Substitutions in a nanobody against a calponin-homology domain

A binder to this site on a calponin-homology (CH) domain from Euteleostomi faces a mixed surface: nonpolar side chains on helices lie alongside charged groups and loops with exposed backbone. The binder examined here is a nanobody. All structures and binding outcomes are computed predictions, and none has been measured.

Target sequence: MRLTDKTISTSLPVVDLIDAIQPGSINYDLVKTGSLSDEDKHENAKYAVSMARRIGARVYALPDDLVEVKPKMVMTVFACLMGRGMKV

Starting nanobody: DVQLVESGGGSVQAGGSLRLSCAASGRTFGILASAWFRQAPGKEREFVVAIDRSTDAPSYADSVKGRFTISVDNAKDTVYLQMNSLKPEDTAVYYCAALGRGSETGRVYPYWGLGTQVTVSS

A model of the two together, with the target as the first chain:
Amino acid sequence: MRLTDKTISTSLPVVDLIDAIQPGSINYDLVKTGSLSDEDKHENAKYAVSMARRIGARVYALPDDLVEVKPKMVMTVFACLMGRGMKV
Amino acid sequence: DVQLVESGGGSVQAGGSLRLSCAASGRTFGILASAWFRQAPGKEREFVVAIDRSTDAPSYADSVKGRFTISVDNAKDTVYLQMNSLKPEDTAVYYCAALGRGSETGRVYPYWGLGTQVTVSS
């Protein structure tokens, strides 16, 4: 599996990571699944970025960075979320 | 699904080098990205470096660029952090991290090691 897999453009990996870090934080009724249009992908990305920030990750990526699967921006989102969720 | 074990930490003097290892076991075929974080006493956890496991493209924090190098040995499921030109401010517990798919849901989960201490004396 690759981080730049086209499934990243759906923002589902980011949404799933947010829920794994803070269980119950994601309302999956708001998350589009299946065969997604470009509009669906953008809506998922907006939700993903909004929820990442809500749980305390200092995410500067824009929704389009996720939809376009810009490698450095995707890695930055991953790192910010991972840094938020570590238990000591 | 994935277990991470760090090794290679220790004490060195400023200017010295250490190589950290992070051995992964379990469902390692699902790992999407690997990373190193560090946490010094009284400070927030700090990103050090991450690597995309499909492209091997690394991303370094500015504070370590040119001094630290991440690498991967896929045959051994091990990620390395070569730390050169160490400074006292590099003193921290270093944590290996990974992003991978869970076996039951296929969803993406974070995994963490327990950490290894690095101490750099001036």
């Amino acid at each position: 599996m690759r981080l730049t897999d086209k499934t990243i453009s759906t923002s589902l990996p980011v949404v799933d990571l947010i829920d794994a870090i803070q269980p119950g934080s994601i309302n999956y009724d708001l998350v589009k699944t299946g065969s997604l249009s470009d509009e669906d992908k953008h809506e998922n990305a907006k939700y993903a970025v909004s929820m990442a920030r809500r749980i305390g990750a200092r995410v500067y990526a824009l929704p389009d960075d996720l939809v376009e699967v810009k490698p450095k921006m995707v890695m930055t989102v991953f790192a910010c979320l991972m840094g938020r969720g570590m238990k000591v | 699904d994935v277990q991470l074990v760090e090794s290679g930490g220790g004490s060195v003097q400023a200017g010295g080098s250490l190589r950290l290892s992070c051995a992964a076991s379990g469902r390692t075929f699902g790992i999407l990205a690997s990373a190193w974080f560090r946490q010094a006493p009284g400070k927030e956890r700090e990103f050090v470096v991450a690597i995309d496991r499909s492209t091997d493209a690394p991303s370094y924090a500015d504070s370590v660029k040119g001094r630290f190098t991440i690498s991967v040995d896929n045959a051994k499921d091990t990620v390395y952090l070569q730390m050169n030109s160490l400074k006292p401010e590099d003193t921290a517990v270093y944590y290996c991290a990974a992003l991978g798919r869970g076996s039951e849901t296929g969803r993406v989960y974070p995994y963490w090691g327990l950490g290894t201490q690095v101490t750099v004396s001036s």

Numbering is sequential along each chain and follows no antibody scheme. In the starting design, the initial running best, the nanobody's framework covers target Ala79, Met82, Gly83 and Met86. Its first two binding loops, CDR1 and CDR2, meet the target's N-terminus and Met75, while CDR3 reaches the stretch from Pro13 to Ala20.

With L99K in CDR3, computed binding goes down sharply. Leu99 rests against target Leu17 and Phe78, and the lysine variant cannot be placed reliably. Burying a charge in this nonpolar patch is probably costly.

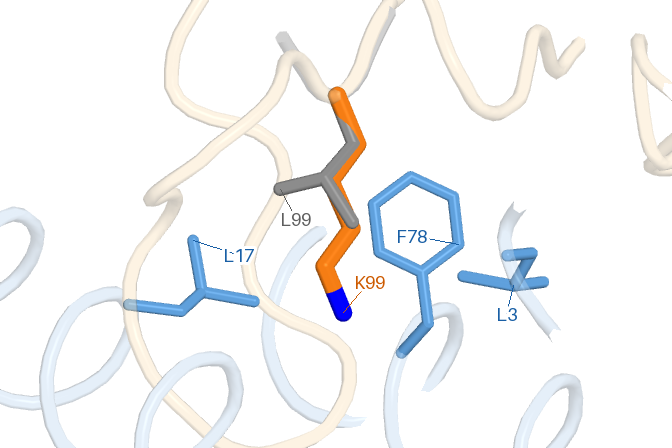
L99K near target Leu3, Leu17 and Phe78, with the old side chain gray, the new one orange and target residues blue. The close-ups each come from a single predicted structure, whose polar contacts are dashed; the description keeps to bonds found in a majority of the models.

R107I, also in CDR3, is predicted to bind far more weakly. Arg107 forms a salt bridge with target Asp16 and a hydrogen bond to Tyr28. An isoleucine side chain can make neither, and no dependable complex emerges.

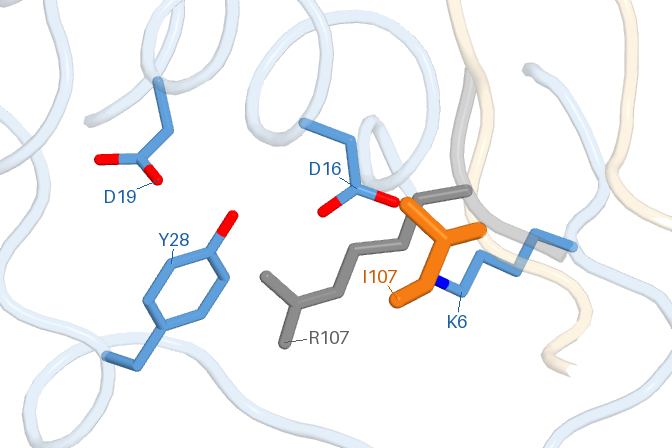
R107I with target Lys6, Asp16, Asp19 and Tyr28.

For L99P, predicted affinity is much lower. The binding geometry is uncertain, but proline plausibly falls short of target Leu17 and Phe78 while also constraining the loop's backbone.

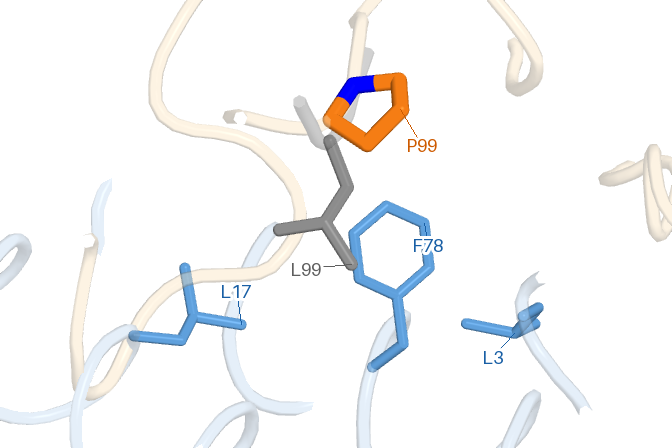
L99P near target Leu3, Leu17 and Phe78.

Y111F leaves predicted binding about the same. Tyr111 in CDR3 only grazes target Met82, and phenylalanine makes no lasting contact. The binder's Pro110 also loses Met82, at little apparent cost. The substitution is not kept.

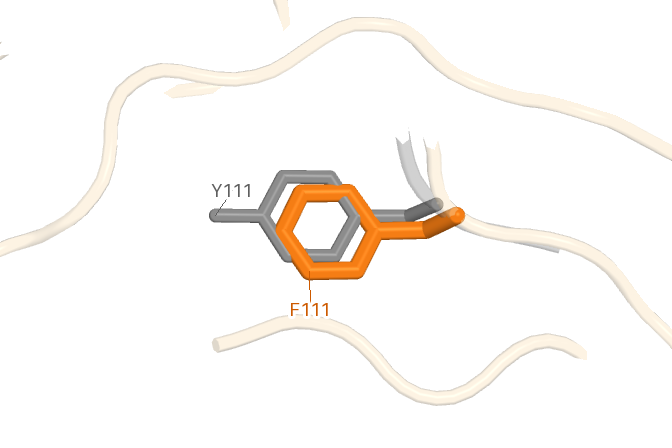
Y111F, with no target residue close enough to draw.

Combining S54K in CDR2 with R101Y and Y109E in CDR3 makes predicted binding weaker. The original residues touch target Arg2, Met1 and Ala20, respectively. The variant has no trustworthy placement, and the three effects cannot be separated here.

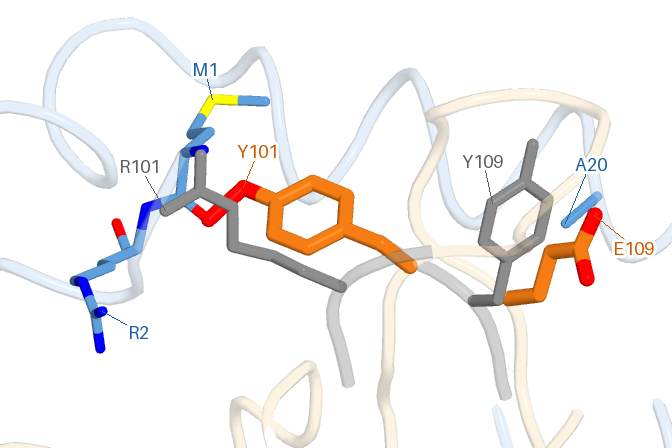
R101Y and Y109E with target Met1, Arg2 and Ala20.

A variant carrying F29L, D52P and R107I has far lower predicted affinity. Phe29 in CDR1 has no stable target contact, whereas Asp52 in CDR2 meets target Leu3. The new complex is poorly defined, and R107I, damaging by itself, could account for the loss.

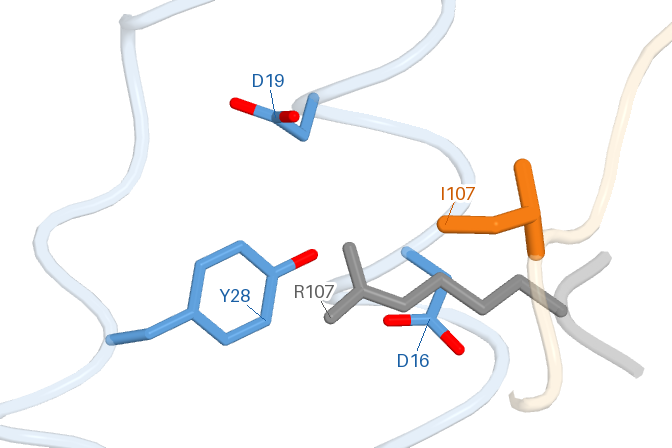
R107I with target Asp16, Asp19 and Tyr28.

Computed binding is essentially unchanged by T55L, L99F and V108F together. Leu55 in CDR2 reaches target Arg2, and Phe99 adds target Pro13 and Met82 to the leucine's contacts. Phe108 in CDR3 keeps target Pro13 and gains Thr7 and a backbone hydrogen bond to Asp16, while framework Arg45 loses its hydrogen bond to target Met82. Wider contact brings no net benefit, and the starting design remains the running best.

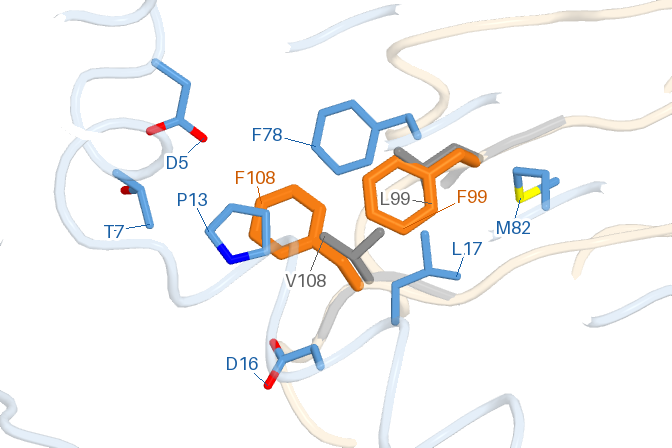
L99F and V108F with target Thr7, Pro13, Asp16, Leu17, Phe78 and Met82.

R107Y makes predicted binding much weaker. Tyrosine can donate a hydrogen bond but cannot replace the salt bridge to target Asp16, and the variant finds no convincing position. Taken with R107I, this suggests that arginine's charge and reach matter more than bulk.

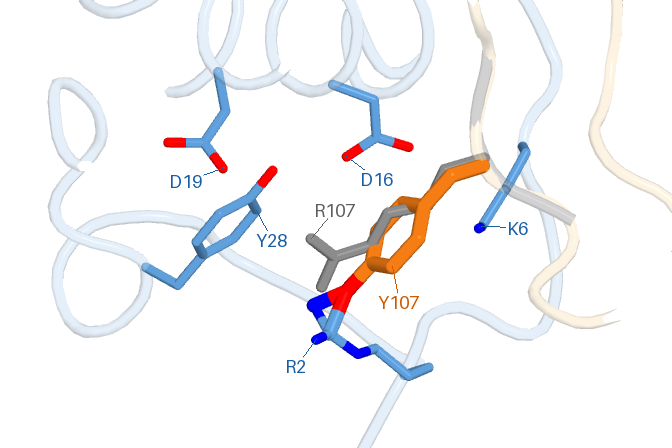
R107Y with target Arg2, Lys6, Asp16, Asp19 and Tyr28.

A33I in CDR1 makes predicted binding much stronger. Alanine touches target Met75 and Phe78, and isoleucine extends to Leu3 and Met82 as well. The larger side chain probably fills nonpolar space, outweighing losses elsewhere, such as the contact between binder Val108 and target Pro13. This variant becomes the running best.

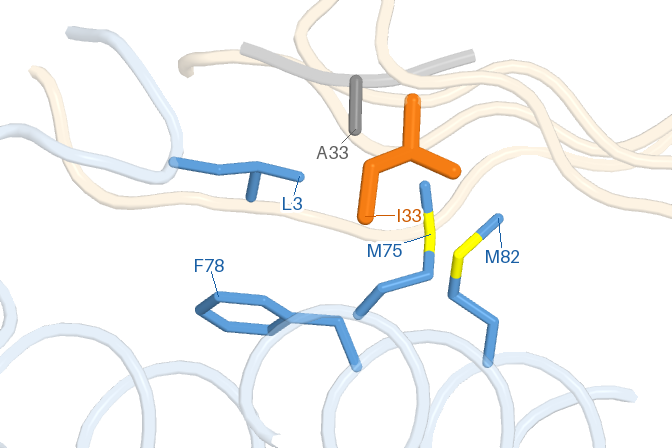
A33I with target Leu3, Met75, Phe78 and Met82.

On this background, Y109E lowers predicted affinity. Tyrosine lies against target Ala20, whereas glutamate only brushes Leu17 and Ala20. A carboxylate is likely a poorer partner than an aromatic ring for these nonpolar residues.

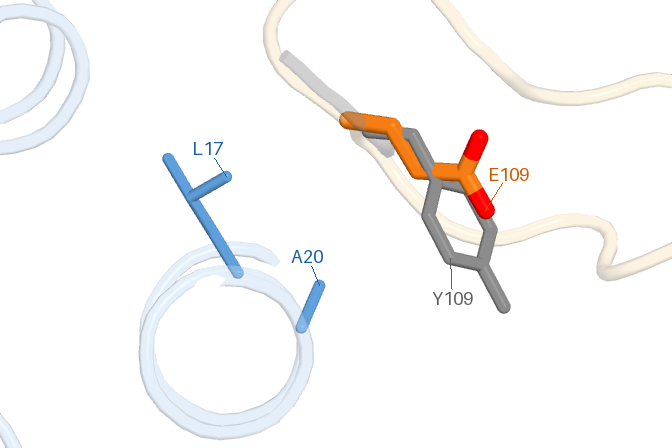
Y109E with target Leu17 and Ala20.

When L32F, I33A and R107K are combined, computed binding goes down. Phe32 in CDR1 keeps target Met1 and adds Leu3 and Phe78, but Ala33 makes no persistent contact. Lys107 stays against target Asp16 without the salt bridge or the hydrogen bond to Tyr28. Those losses may outweigh whatever the ring adds.

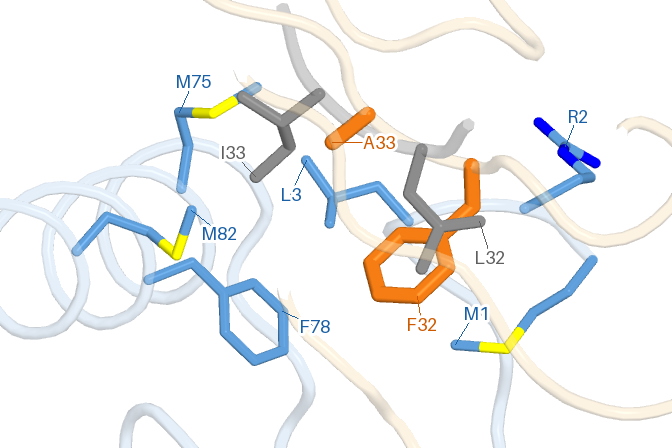
I33A and L32F with target Met1, Leu3, Met75, Phe78 and Met82.

The variant with I33V, D52S and Y109F is predicted to bind much more weakly. Val33 holds target Met75 and Phe78 but gives up Leu3 and Met82. Ser52 loses target Leu3 and merely skims Asp5, while Phe109 retains target Ala20. Binder Arg107 also loses its salt bridge, so several causes are possible.

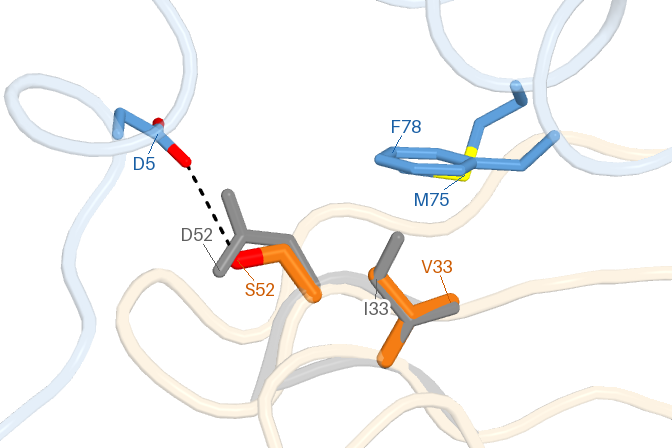
I33V and D52S with target Asp5, Met75 and Phe78.

With L32Y, predicted affinity is higher. Leucine contacts target Met1, whereas tyrosine lies against Arg2 and Leu3. Binder Ile33 and Asp52 release target Leu3, and binder Val108 regains target Pro13. A ring with a polar tip may suit the mixed chemistry of the N-terminal loop. L32Y joins A33I in the running best.

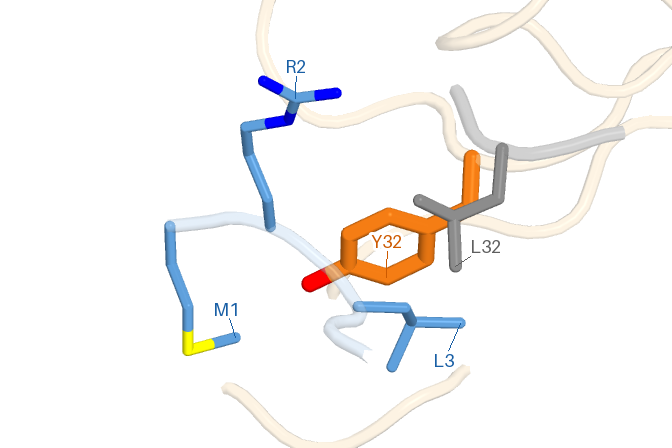
L32Y with target Met1, Arg2 and Leu3.

A50R and I51Y in CDR2, together with A98I in CDR3, send computed binding far down. Ala50 sits against target Met75, while Ile51 and Ala98 lightly touch target Met75 and Met82, respectively. Larger side chains may crowd the interface or disturb the nanobody's fold, but the modelled complex is too uncertain to tell.

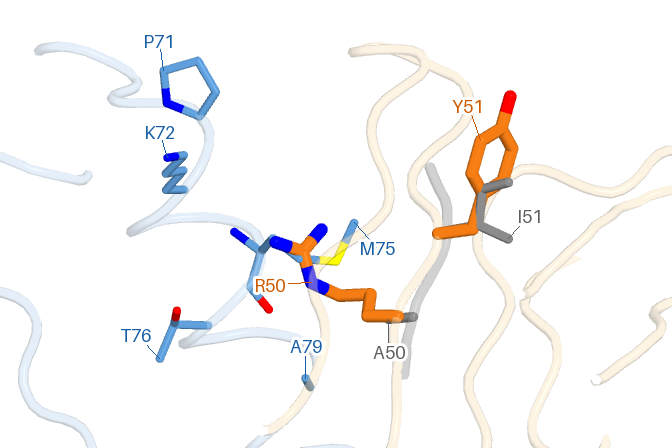
A50R and I51Y near target Pro71, Lys72, Met75, Thr76 and Ala79.

Predicted binding is far weaker with Y32L, I33A and R107K. Leu32 returns to target Met1, Ala33 touches target Leu3 instead of Met75, Phe78 and Met82, and Lys107 lacks the hydrogen bond to target Tyr28. Because both earlier gains are undone at once, lysine's share of the loss is unknown.

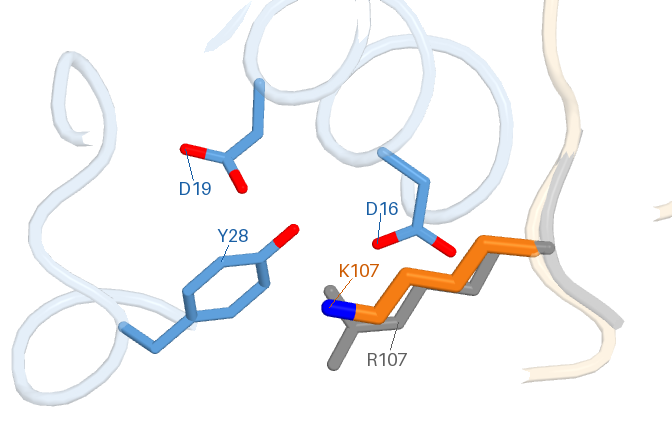
R107K with target Asp16, Asp19 and Tyr28.

The variant with A35F, V108I and Y109E is predicted to bind more tightly. Ala35 in CDR1 scarcely reaches target Met82, whereas phenylalanine covers Phe78, Ala79 and Met82. Ile108 adds target Asp16 to Pro13 and Leu17, while Glu109 largely withdraws from target Ala20. Elsewhere, binder Tyr32 and Gly106 gain hydrogen bonds to the backbone of target Met1, and Arg107 gains a salt bridge with target Asp19. Since Y109E alone is unfavorable, the benefit probably comes from one or both of its companions. All three are carried forward.

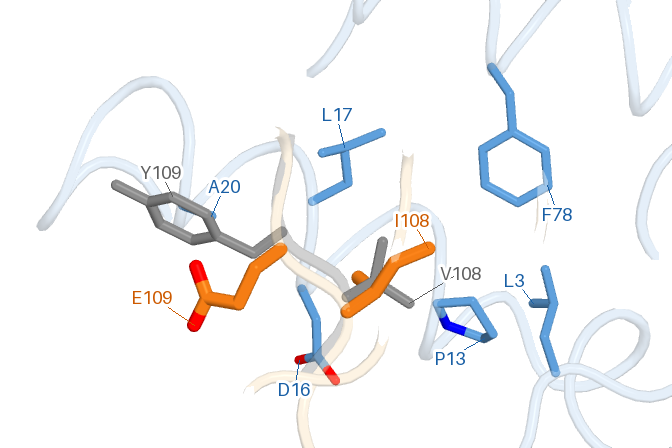
V108I and Y109E with target Pro13, Asp16, Leu17 and Ala20.

G106N in CDR3 leaves predicted affinity about level. Both residues form the same backbone-to-backbone hydrogen bond with target Met1, which presumably needs no particular side chain. The running best keeps glycine.

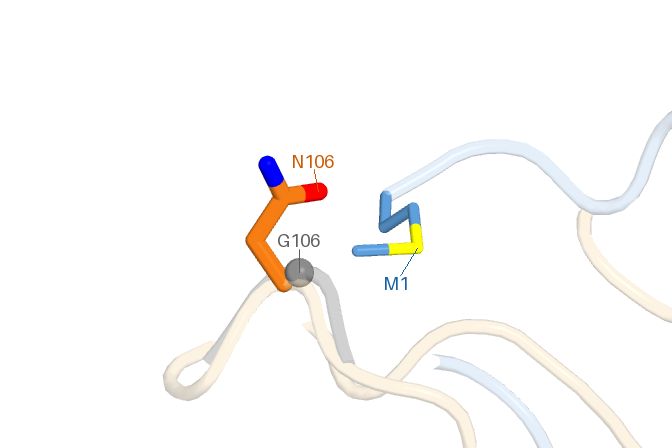
G106N with target Met1.

The best design overall carries L32Y, A33I, A35F, V108I and Y109E. Its interface is modelled with confidence, and its predicted binding is far stronger than that of the starting design.

Final nanobody: DVQLVESGGGSVQAGGSLRLSCAASGRTFGIYISFWFRQAPGKEREFVVAIDRSTDAPSYADSVKGRFTISVDNAKDTVYLQMNSLKPEDTAVYYCAALGRGSETGRIEPYWGLGTQVTVSS

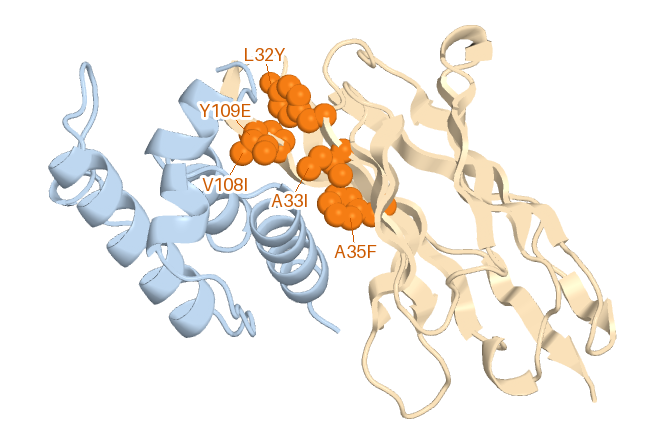
The final complex, with the target pale blue, the binder pale orange and side chains that differ from the start as orange spheres.

The predictions favor a binder that covers target Leu17, Met75, Phe78, Ala79 and Met82 with well-fitted nonpolar side chains. Isoleucine at binder position 33 has the clearest support. Leucine suits position 99, where phenylalanine is tolerated in combination, and Phe35 and Ile108 are supported only as part of a group. Framework Phe37, Phe47, Tyr95 and Trp112 extend this cover across target Ala79, Met82 and Met86, and Arg45 hydrogen-bonds to the nearby target backbone, although none of these is varied.

At the polar margins, the predictions favor binder Arg107 facing target Asp16, Asp19 and Tyr28, and binder Tyr32 against the N-terminal loop. They disfavor lysine or proline at position 99, isoleucine or tyrosine at 107, a smaller side chain at 33, and enlarging positions 50, 51 and 98 together. Glutamate at 109 lowers predicted affinity when introduced alone, so tyrosine may be preferable there even though the best design lacks it.